# Swapping side chains on a nanobody against HPr

HPr is a small phosphocarrier protein that relays phosphate during bacterial sugar uptake, and this version comes from Mycoplasmatota. The site spans two helical stretches and their neighbouring loops, with exposed hydrophobic side chains among polar ones.

Every structure and binding effect here is a computational prediction, not a measurement.

The target: MKQHRFVISSKEGLHARPAAKLSQLASTYQDRIDIIYEDCQMTLKSIIGVMSLGIPEGAEFYIQVEGRNEDEMISRVQNLLLEEGLIE

The starting nanobody: QVQLQESGGGLVQPGGSLTLSCAASGYTLEDHVVGWFRQAPGKENEGVAAIFESEGFTTYADSVKGRFTISRDNAKDTVYLRMNSLKPEDTAIYYCASVDLSRPGRRRKLYWGQGTQVTVSS

Backbone model:
């Protein structure tokens, strides 16, 4: 299991378009991948679930990966978040 | 009272087609993202497709890409899932869900339907 902390720097927060790309990436992972925000933990593979969190600018959240190639998957998530301008 | 209701499920042969409907009652889908999910026996929910209110931004699971099409009827607050080239592995209960994006900040309201069964069998 690996868990990595991220902080949203985008003014719009974790909004629909990058959330969709993130859930699509997560869906390529055959093992468990979750998003954790405040006391809520849910699958990163569900765009509906991710959008329901309402993660705003400046908020911290975690991505938790439990399975094979955990470090690689965390790196892919981080690169996507950087490419979409969601983190610094 | 606020609800989503799915319809259009049924039994179909491999290679066949079905169109599912997801209708909102008691609210509008104007500022919602709407998605279709499915659950096969003994499996977790799998996201199938989603559509955003603004201008048909859509996503699909790789397993259904090119076979399924999600769309919205602007006049009816209804979202459709057109399923072509159906396979036995598409057999599942299909649910629609929506998230209200109109309110900024806190947790957003999440609405679920009750599900409609799709069975693909020869």
């Amino acid at each position: 299991m690996k868990q990595h902390r991220f902080v949203i720097s985008s003014k719009e927060g974790l909004h629909a378009r990058p959330a969709a790309k993130l859930s699509q990436l997560a869906s390529t992972y055959q093992d468990r991948i979750d998003i954790i925000y405040e006391d809520c933990q849910m699958t990163l593979k569900s765009i509906i679930g991710v959008m329901s969190l309402g993660i705003p600018e400046g908020a911290e959240f975690y991505i938790q990966v439990e399975g094979r190639n955990e470090d690689e998957m965390i790196s892919r998530v981080q690169n996507l978040l950087l490419e979409e301008g969601l983190i610094e | 009272q606020v609800q989503l209701q799915e319809s259009g499920g049924g039994l179909v042969q491999p290679g066949g087609s079905l169109t599912l409907s997801c209708a909102a009652s008691g609210y509008t889908l104007e500022d919602h993202v709407v998605g279709w999910f499915r659950q096969a026996p003994g499996k977790e929910n799998e996201g199938v497709a989603a559509i955003f209110e603004s201008e048909g931004f859509t996503t699909y699971a790789d397993s259904v890409k090119g076979r399924f099409t999600i769309s919205r009827d602007n006049a009816k607050d209804t979202v459709y899932l057109r399923m072509n080239s159906l396979k036995p592995e598409d057999t599942a209960i299909y649910y629609c869900a929506s998230v209200d994006l109109s309110r900024p900040g806190r947790r957003r309201k999440l609405y679920w339907g009750q599900g409609t069964q799709v069975t693909v069998s020869s």

Numbering runs sequentially along each chain, not by an antibody scheme. Target residues are marked as HPr's, and all others are the binder's. Each trial makes its swaps on the incumbent, the best design so far.

## Trial 1: asparagine in place of Ala50

Ala50, in CDR2, only grazes HPr's Ile47. With asparagine, the binder is predicted to grip far better and becomes the incumbent. Asn50 packs against that isoleucine, so its extra reach probably fills a gap in this design.

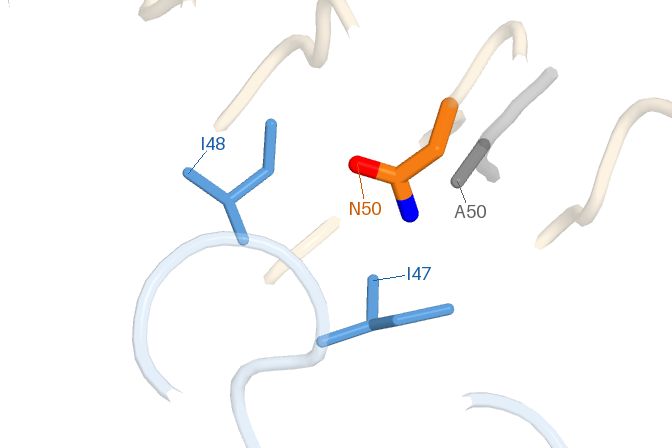
Asparagine in place of Ala50 beside HPr's Ile47 and Ile48, with the old side chain gray, the new orange and the target blue. These views use one predicted model apiece and draw its polar contacts as dashes; a bond that most other predictions lack is treated as absent in the text.

## Trial 2: isoleucine in place of Glu55

Glu55, in CDR2, rests on HPr's Ala16, and its backbone hydrogen-bonds to HPr's Arg17. The prediction flags a large affinity loss. Ile55 merely brushes HPr's Ala16, Arg17 and Ala20, and Phe57 leaves that arginine too. The old contacts seem to go unreplaced.

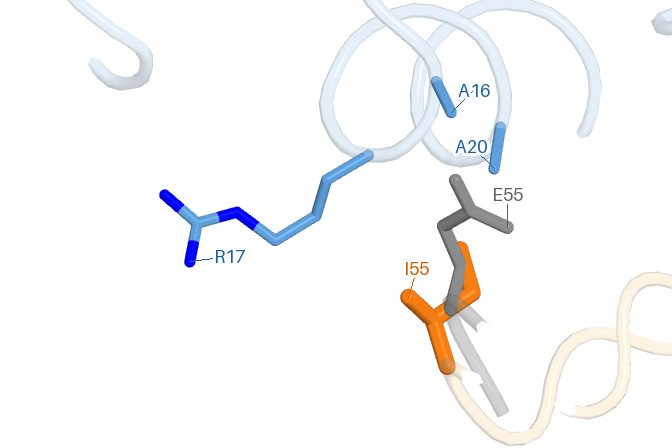
Isoleucine in place of Glu55 near HPr's Ala16, Arg17 and Ala20, with the old binder laid onto the new pose.

## Trial 3: isoleucine in place of Phe52, Glu55 and Leu110

Phe52, in CDR2, lies against HPr's Ala16, Ile47 and Met51. Glu55 holds HPr's Ala16 and Arg17, while Leu110, in CDR3, skims HPr's Ile48 and Ser52. The modelled target is engaged better, and all three swaps carry forward.

Ile52 keeps only HPr's Ile47, but Ile55 and Ile110 both pack against the partners of the residues they replace. Phe57 trades HPr's Arg17 for Gln24 and Ile47. Perhaps a smaller residue at 52 lets Ile55 settle, though no swap can take sole credit.

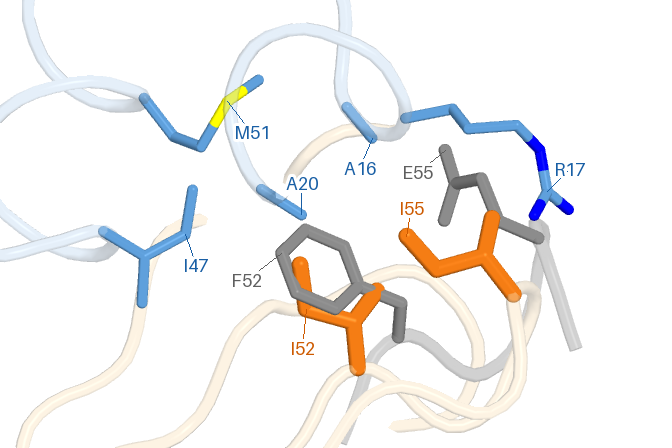
Isoleucine in place of Phe52 and Glu55, with HPr's Ala16, Arg17, Ala20, Ile47 and Met51.

## Trial 4: aspartate in place of Asn50 and Gly105, valine in place of Ala97

Asn50 meets HPr's Ile47. In CDR3, Ala97 grazes HPr's Ile48, and Gly105 grazes HPr's Gly54 and Pro56. The swaps are expected to weaken binding sharply. Asp50 keeps its contact, Val97 packs on HPr's Ile48, and Asp105 holds nothing steadily. Burying a charge against an isoleucine may be the cost.

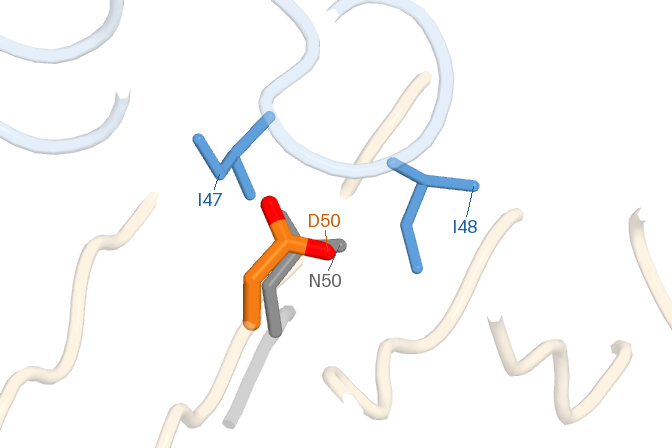
Aspartate in place of Asn50, beside HPr's Ile47 and Ile48.

## Trial 5: valine in place of Leu101

Leu101, in CDR3, leans on HPr's Met51. With valine, the predicted grip is worse. Val101 adds HPr's Ala16, and Pro104 gains contacts. However, Arg108 loses its hydrogen bond to the backbone of HPr's Met51, and Phe57 leaves HPr's Ile47. Those losses may outweigh the gains here.

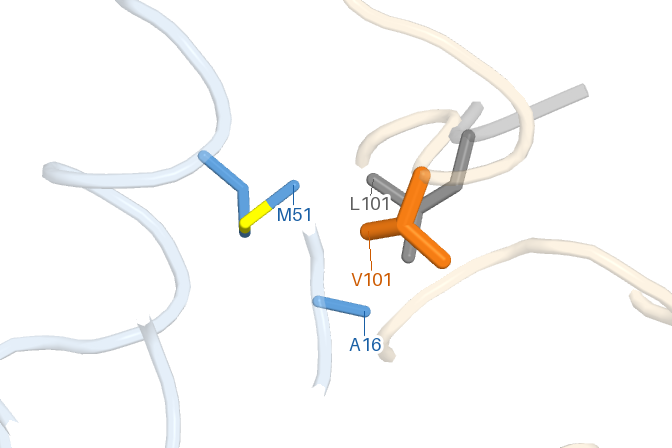
Valine in place of Leu101, with HPr's Ala16 and Met51.

## Trial 6: methionine in place of Ile52, valine in place of Phe57, tyrosine in place of Arg106

Ile52 touches HPr's Ile47, and Phe57, in CDR2, covers HPr's Ala20, Gln24 and Ile47. Arg106, in CDR3, shares a backbone hydrogen bond with HPr's Gly54. Computed affinity drops steeply. Met52 adds HPr's Ala16, but Val57 hardly reaches the target and Tyr106 lacks the bond. Either loss could contribute.

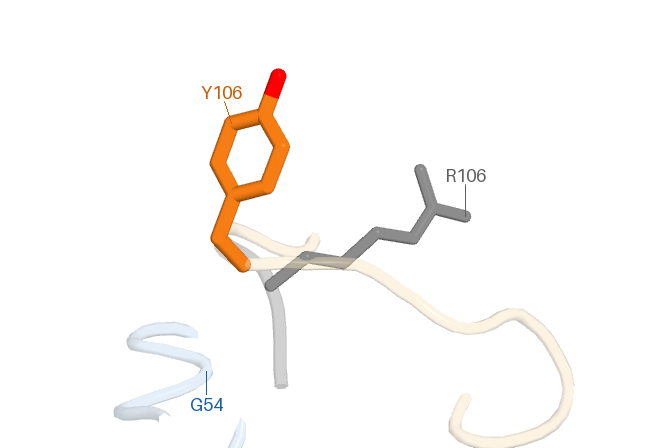
Tyrosine in place of Arg106, near HPr's Gly54.

## Trial 7: serine in place of Val33, methionine in place of Ile55, tyrosine in place of Phe57

Val33, in CDR1, contacts HPr's Ile47, Ile48 and Met51. Ile55 and Phe57 line the helix running from HPr's Ala16 to Gln24. Modelled engagement is far worse than the incumbent's.

Met55's backbone hydrogen-bonds to HPr's Arg17, and Tyr57 bonds to HPr's Gln24. Yet positions 33, 52 and 57 all lose HPr's Ile47, suggesting that the new bonds cannot replace hydrophobic cover.

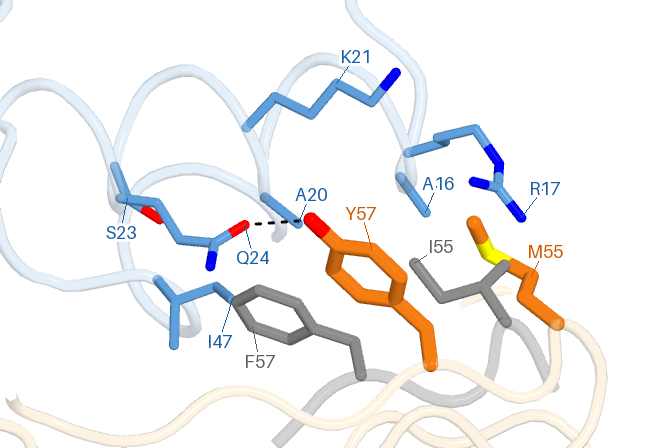
Tyrosine in place of Phe57 and methionine in place of Ile55, with HPr's Ala16, Arg17, Ala20, Gln24 and Ile47.

## Trial 8: aspartate in place of Val99, tryptophan in place of Leu101, isoleucine in place of Gly105

Val99, in CDR3, nestles against HPr's Ile48, Met51 and Ser52. Leu101 shares that methionine, and Gly105 sits at the rim. Binding is expected to be much weaker. No reliable pose emerges, so contacts cannot explain it, but charge and bulk plausibly disrupt this greasy patch.

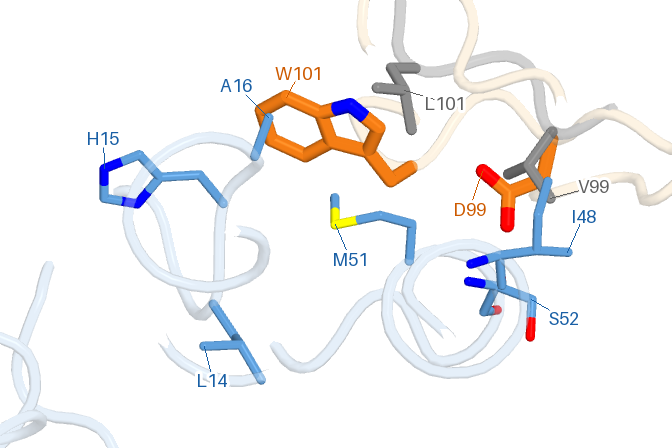
Aspartate in place of Val99 and tryptophan in place of Leu101, laid onto the earlier pose near HPr's Ile48, Met51 and Ser52.

## Trial 9: isoleucine in place of Ser98, aspartate in place of Gly105, valine in place of Ile110

Ser98, in CDR3, brushes HPr's Ile48, and Gly105 makes only glancing contact. Ile110 spans HPr's Ile48 and Ser52. This binder is predicted to grip worse. Neither Ile98 nor Asp105 keeps a steady contact, and Val110 loses the serine, perhaps for being a carbon shorter.

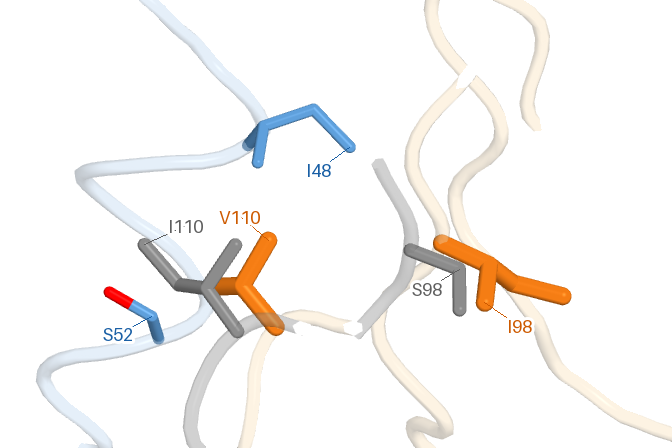
Valine in place of Ile110 and isoleucine in place of Ser98, with HPr's Ile48 and Ser52.

## Trial 10: arginine in place of Ile55, glutamate in place of Gly105, proline in place of Ile110

Ile55 rests on HPr's Ala16 and Arg17, Gly105 skims the rim, and Ile110 meets HPr's Ile48 and Ser52. The prediction flags a large affinity loss. Pro110 keeps both partners and Glu105 grazes HPr's Gly54. Arg55 has no lasting contact, possibly because HPr's Arg17 repels it.

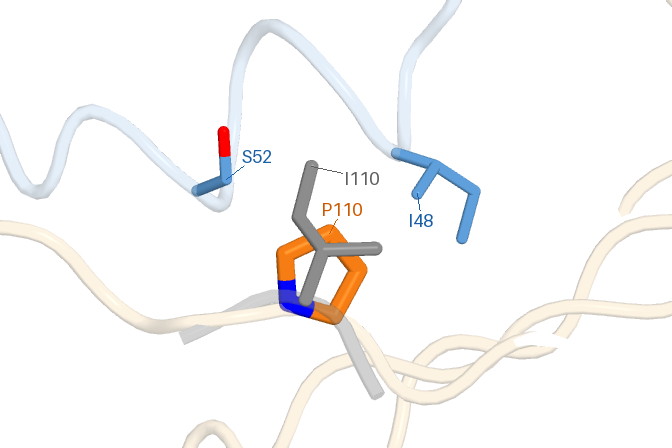
Proline in place of Ile110, beside HPr's Ile48 and Ser52.

## Trial 11: alanine in place of Asn50

Asn50 packs against HPr's Ile47. With alanine restored, the modelled target is engaged about as well, and the incumbent keeps its asparagine. The contact fades to a graze, so the earlier benefit apparently depends on its surroundings, which now include Ile52.

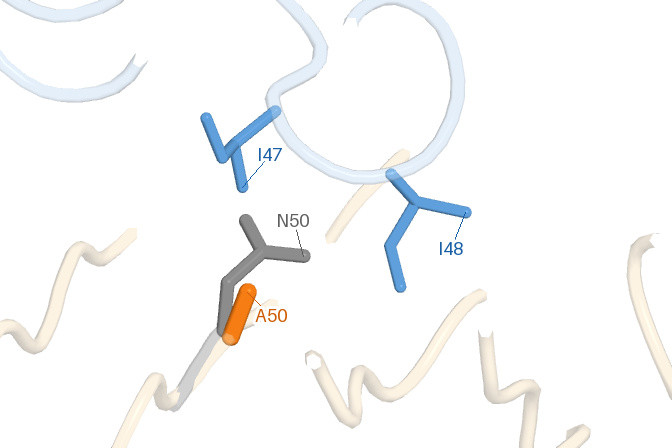
Alanine in place of Asn50, beside HPr's Ile47 and Ile48.

## Trial 12: tyrosine in place of Ile52, glycine in place of Thr59, arginine in place of Ser98

Ile52 sits on HPr's Ile47. Thr59, in CDR2, and Ser98 lightly touch HPr's Gln24 and Ile48, respectively. The swaps are expected to weaken binding. Tyr52 moves to HPr's Ala16, Gly59 and Arg98 hold nothing, and Val33 loses HPr's Ile47 and Met51. The ring may crowd its neighbours.

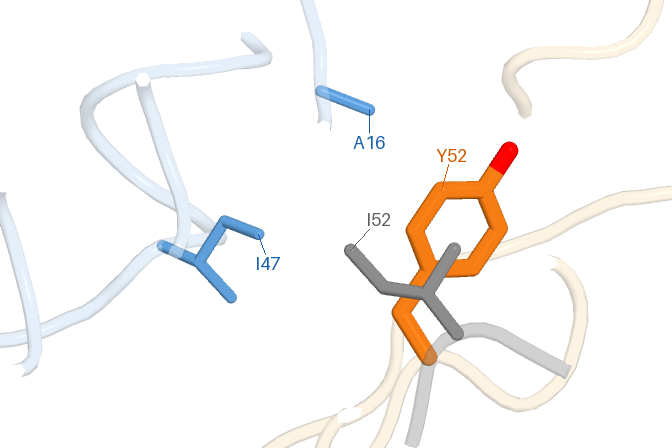
Tyrosine in place of Ile52, with HPr's Ala16 and Ile47.

## Trial 13: aspartate in place of Ala97, tyrosine in place of Val99, threonine in place of Leu101

These CDR3 residues face HPr's Ile48, Met51 and Ser52, with Val99 touching all three. The predicted grip is far worse. The complex has no dependable pose, so it is only a guess that the patch rejects added bulk and polarity.

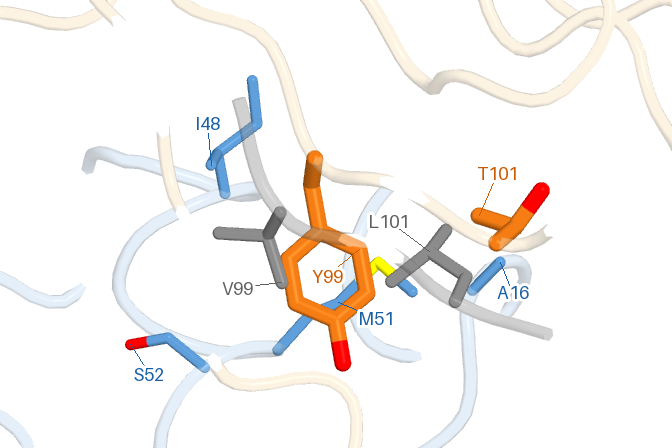
Tyrosine in place of Val99 and threonine in place of Leu101, with HPr's Ala16, Ile48, Met51 and Ser52.

## Trial 14: proline in place of Val99

Val99 bridges HPr's Ile48, Met51 and Ser52. Computed affinity falls sharply. Pro99 misses the methionine, and Arg106 loses its backbone bond to HPr's Gly54. Proline's constrained backbone may reshape CDR3, so being small and nonpolar seems insufficient here.

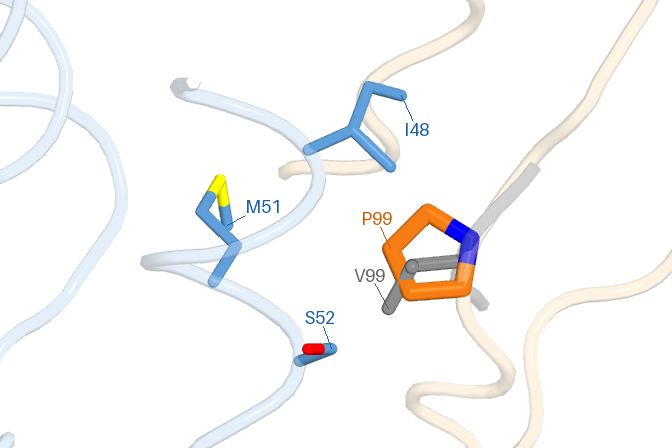
Proline in place of Val99, with HPr's Ile48, Met51 and Ser52.

## Trial 15: leucine in place of Ile52 and Arg106, glutamate in place of Ile55

Ile52 meets HPr's Ile47, Ile55 meets HPr's Ala16 and Arg17, and Arg106 bonds to HPr's Gly54. Modelled engagement is far worse. Glu55's backbone hydrogen-bonds to the arginine, but its packing is gone, and both leucines only skim the target. Looser packing is a likely cause.

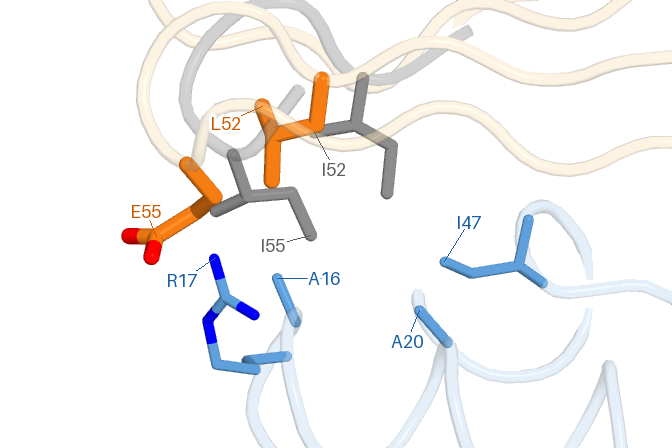
Glutamate in place of Ile55 and leucine in place of Ile52, with HPr's Ala16, Arg17, Ala20 and Ile47.

## Trial 16: phenylalanine in place of Val34, tryptophan in place of Ile52, tyrosine in place of Thr59

Val34, in CDR1, grazes HPr's Ile48, Ile52 packs on HPr's Ile47, and Thr59 brushes HPr's Gln24. Binding is expected to weaken greatly. Trp52 and Tyr59 gain contacts while Phe34 adds none, and both Val33 and Ile55 lose partners. The rings may wedge the surfaces apart.

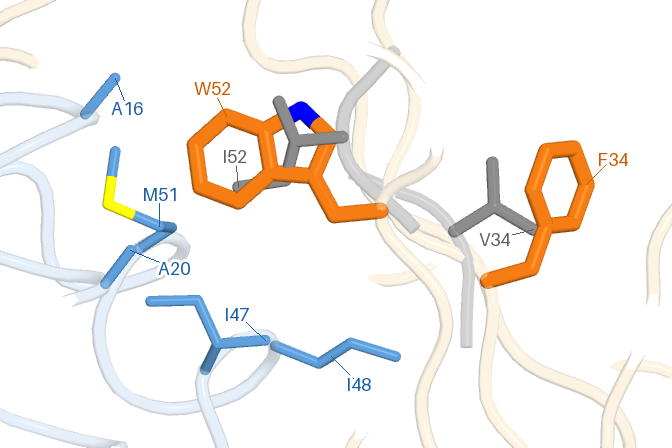
Tryptophan in place of Ile52 and phenylalanine in place of Val34, with HPr's Ala16, Ala20, Ile47, Ile48 and Met51.

## Trial 17: alanine in place of Val33, valine in place of Leu101, aspartate in place of Gly105

Val33 touches HPr's Ile47, Ile48 and Met51. Leu101 shares the methionine, and Gly105 skims HPr's Gly54 and Pro56. This binder is predicted to grip better and becomes the incumbent.

Ala33 nearly withdraws and Asp105 stays peripheral, while Val101 adds HPr's Ala16 and Pro104 gains HPr's His15. Val101 alone was unfavourable, so the combination seems to matter, perhaps by letting CDR3 settle differently.

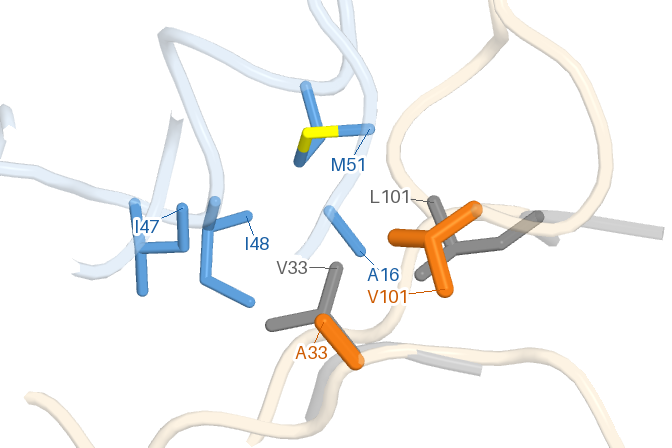
Alanine in place of Val33 and valine in place of Leu101, with HPr's Ala16, Ile47, Ile48 and Met51.

## Trial 18: isoleucine in place of Val34, glycine in place of Asp105, leucine in place of Arg107

Val34 grazes HPr's Ile48, and Asp105 grazes HPr's Gly54 and Pro56. Arg107, in CDR3, packs on HPr's Leu53. The prediction flags a large affinity loss. All three replacements touch only lightly, and Pro104 leaves HPr's His15. The CDR3 tip may have loosened.

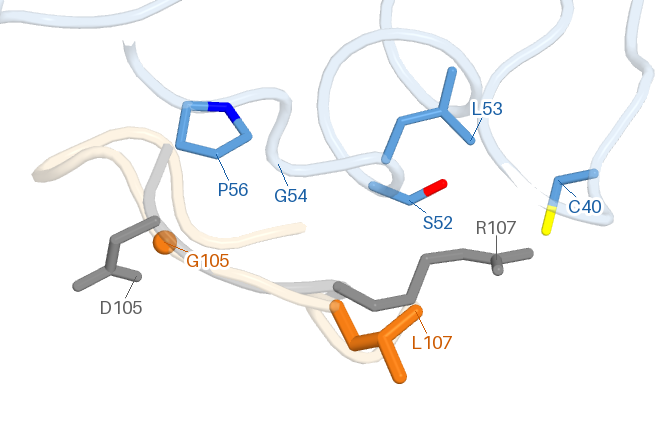
Leucine in place of Arg107 and glycine in place of Asp105, with HPr's Cys40, Ser52, Leu53, Gly54 and Pro56.

## What HPr wants from a binder

The best design comes from trial 17 and is predicted to bind far better than the start, with a confidently modelled interface. It carries Ala33, Asn50, Ile52, Ile55, Val101, Asp105 and Ile110.

Its sequence: QVQLQESGGGLVQPGGSLTLSCAASGYTLEDHAVGWFRQAPGKENEGVANIIESIGFTTYADSVKGRFTISRDNAKDTVYLRMNSLKPEDTAIYYCASVDVSRPDRRRKIYWGQGTQVTVSS

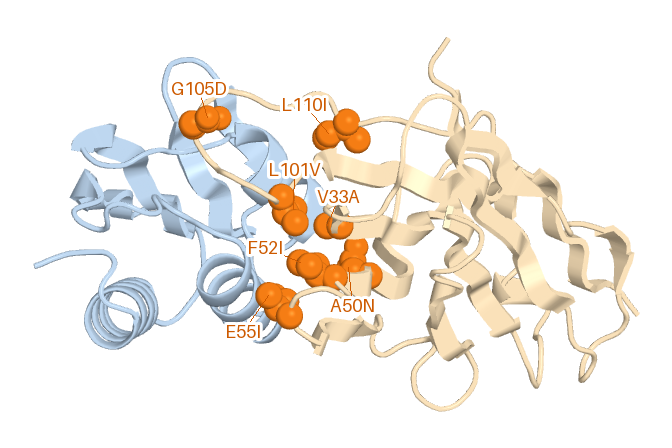
The final complex, with HPr pale blue, the binder pale orange and side chains that differ from the start as orange spheres.

The predictions favor compact, branched hydrophobic side chains over HPr's Ile47, Ile48, Met51 and Ser52. Val99 has the clearest support, joined by Ile52, Val101, Ile110 and the framework's Phe37. Position 50 accepts neutral asparagine or, in the later setting, alanine.

On the other helix, they favor Ile55 against HPr's Ala16 and Arg17, and Phe57's ring over HPr's Ala20 and Gln24. In CDR3, Pro104 covers the loop around HPr's His15, Arg107 rests on HPr's Leu53, and Arg108 makes a backbone bond with HPr's Ser52.

They disfavor proline at 99 and, less certainly because these came in combinations, charge at 50 or 99, arginine at 55, and large rings at 52, 99 or 101. Ile55 and Val101 each lose alone yet belong to winning combinations, so they are best kept with their companion swaps.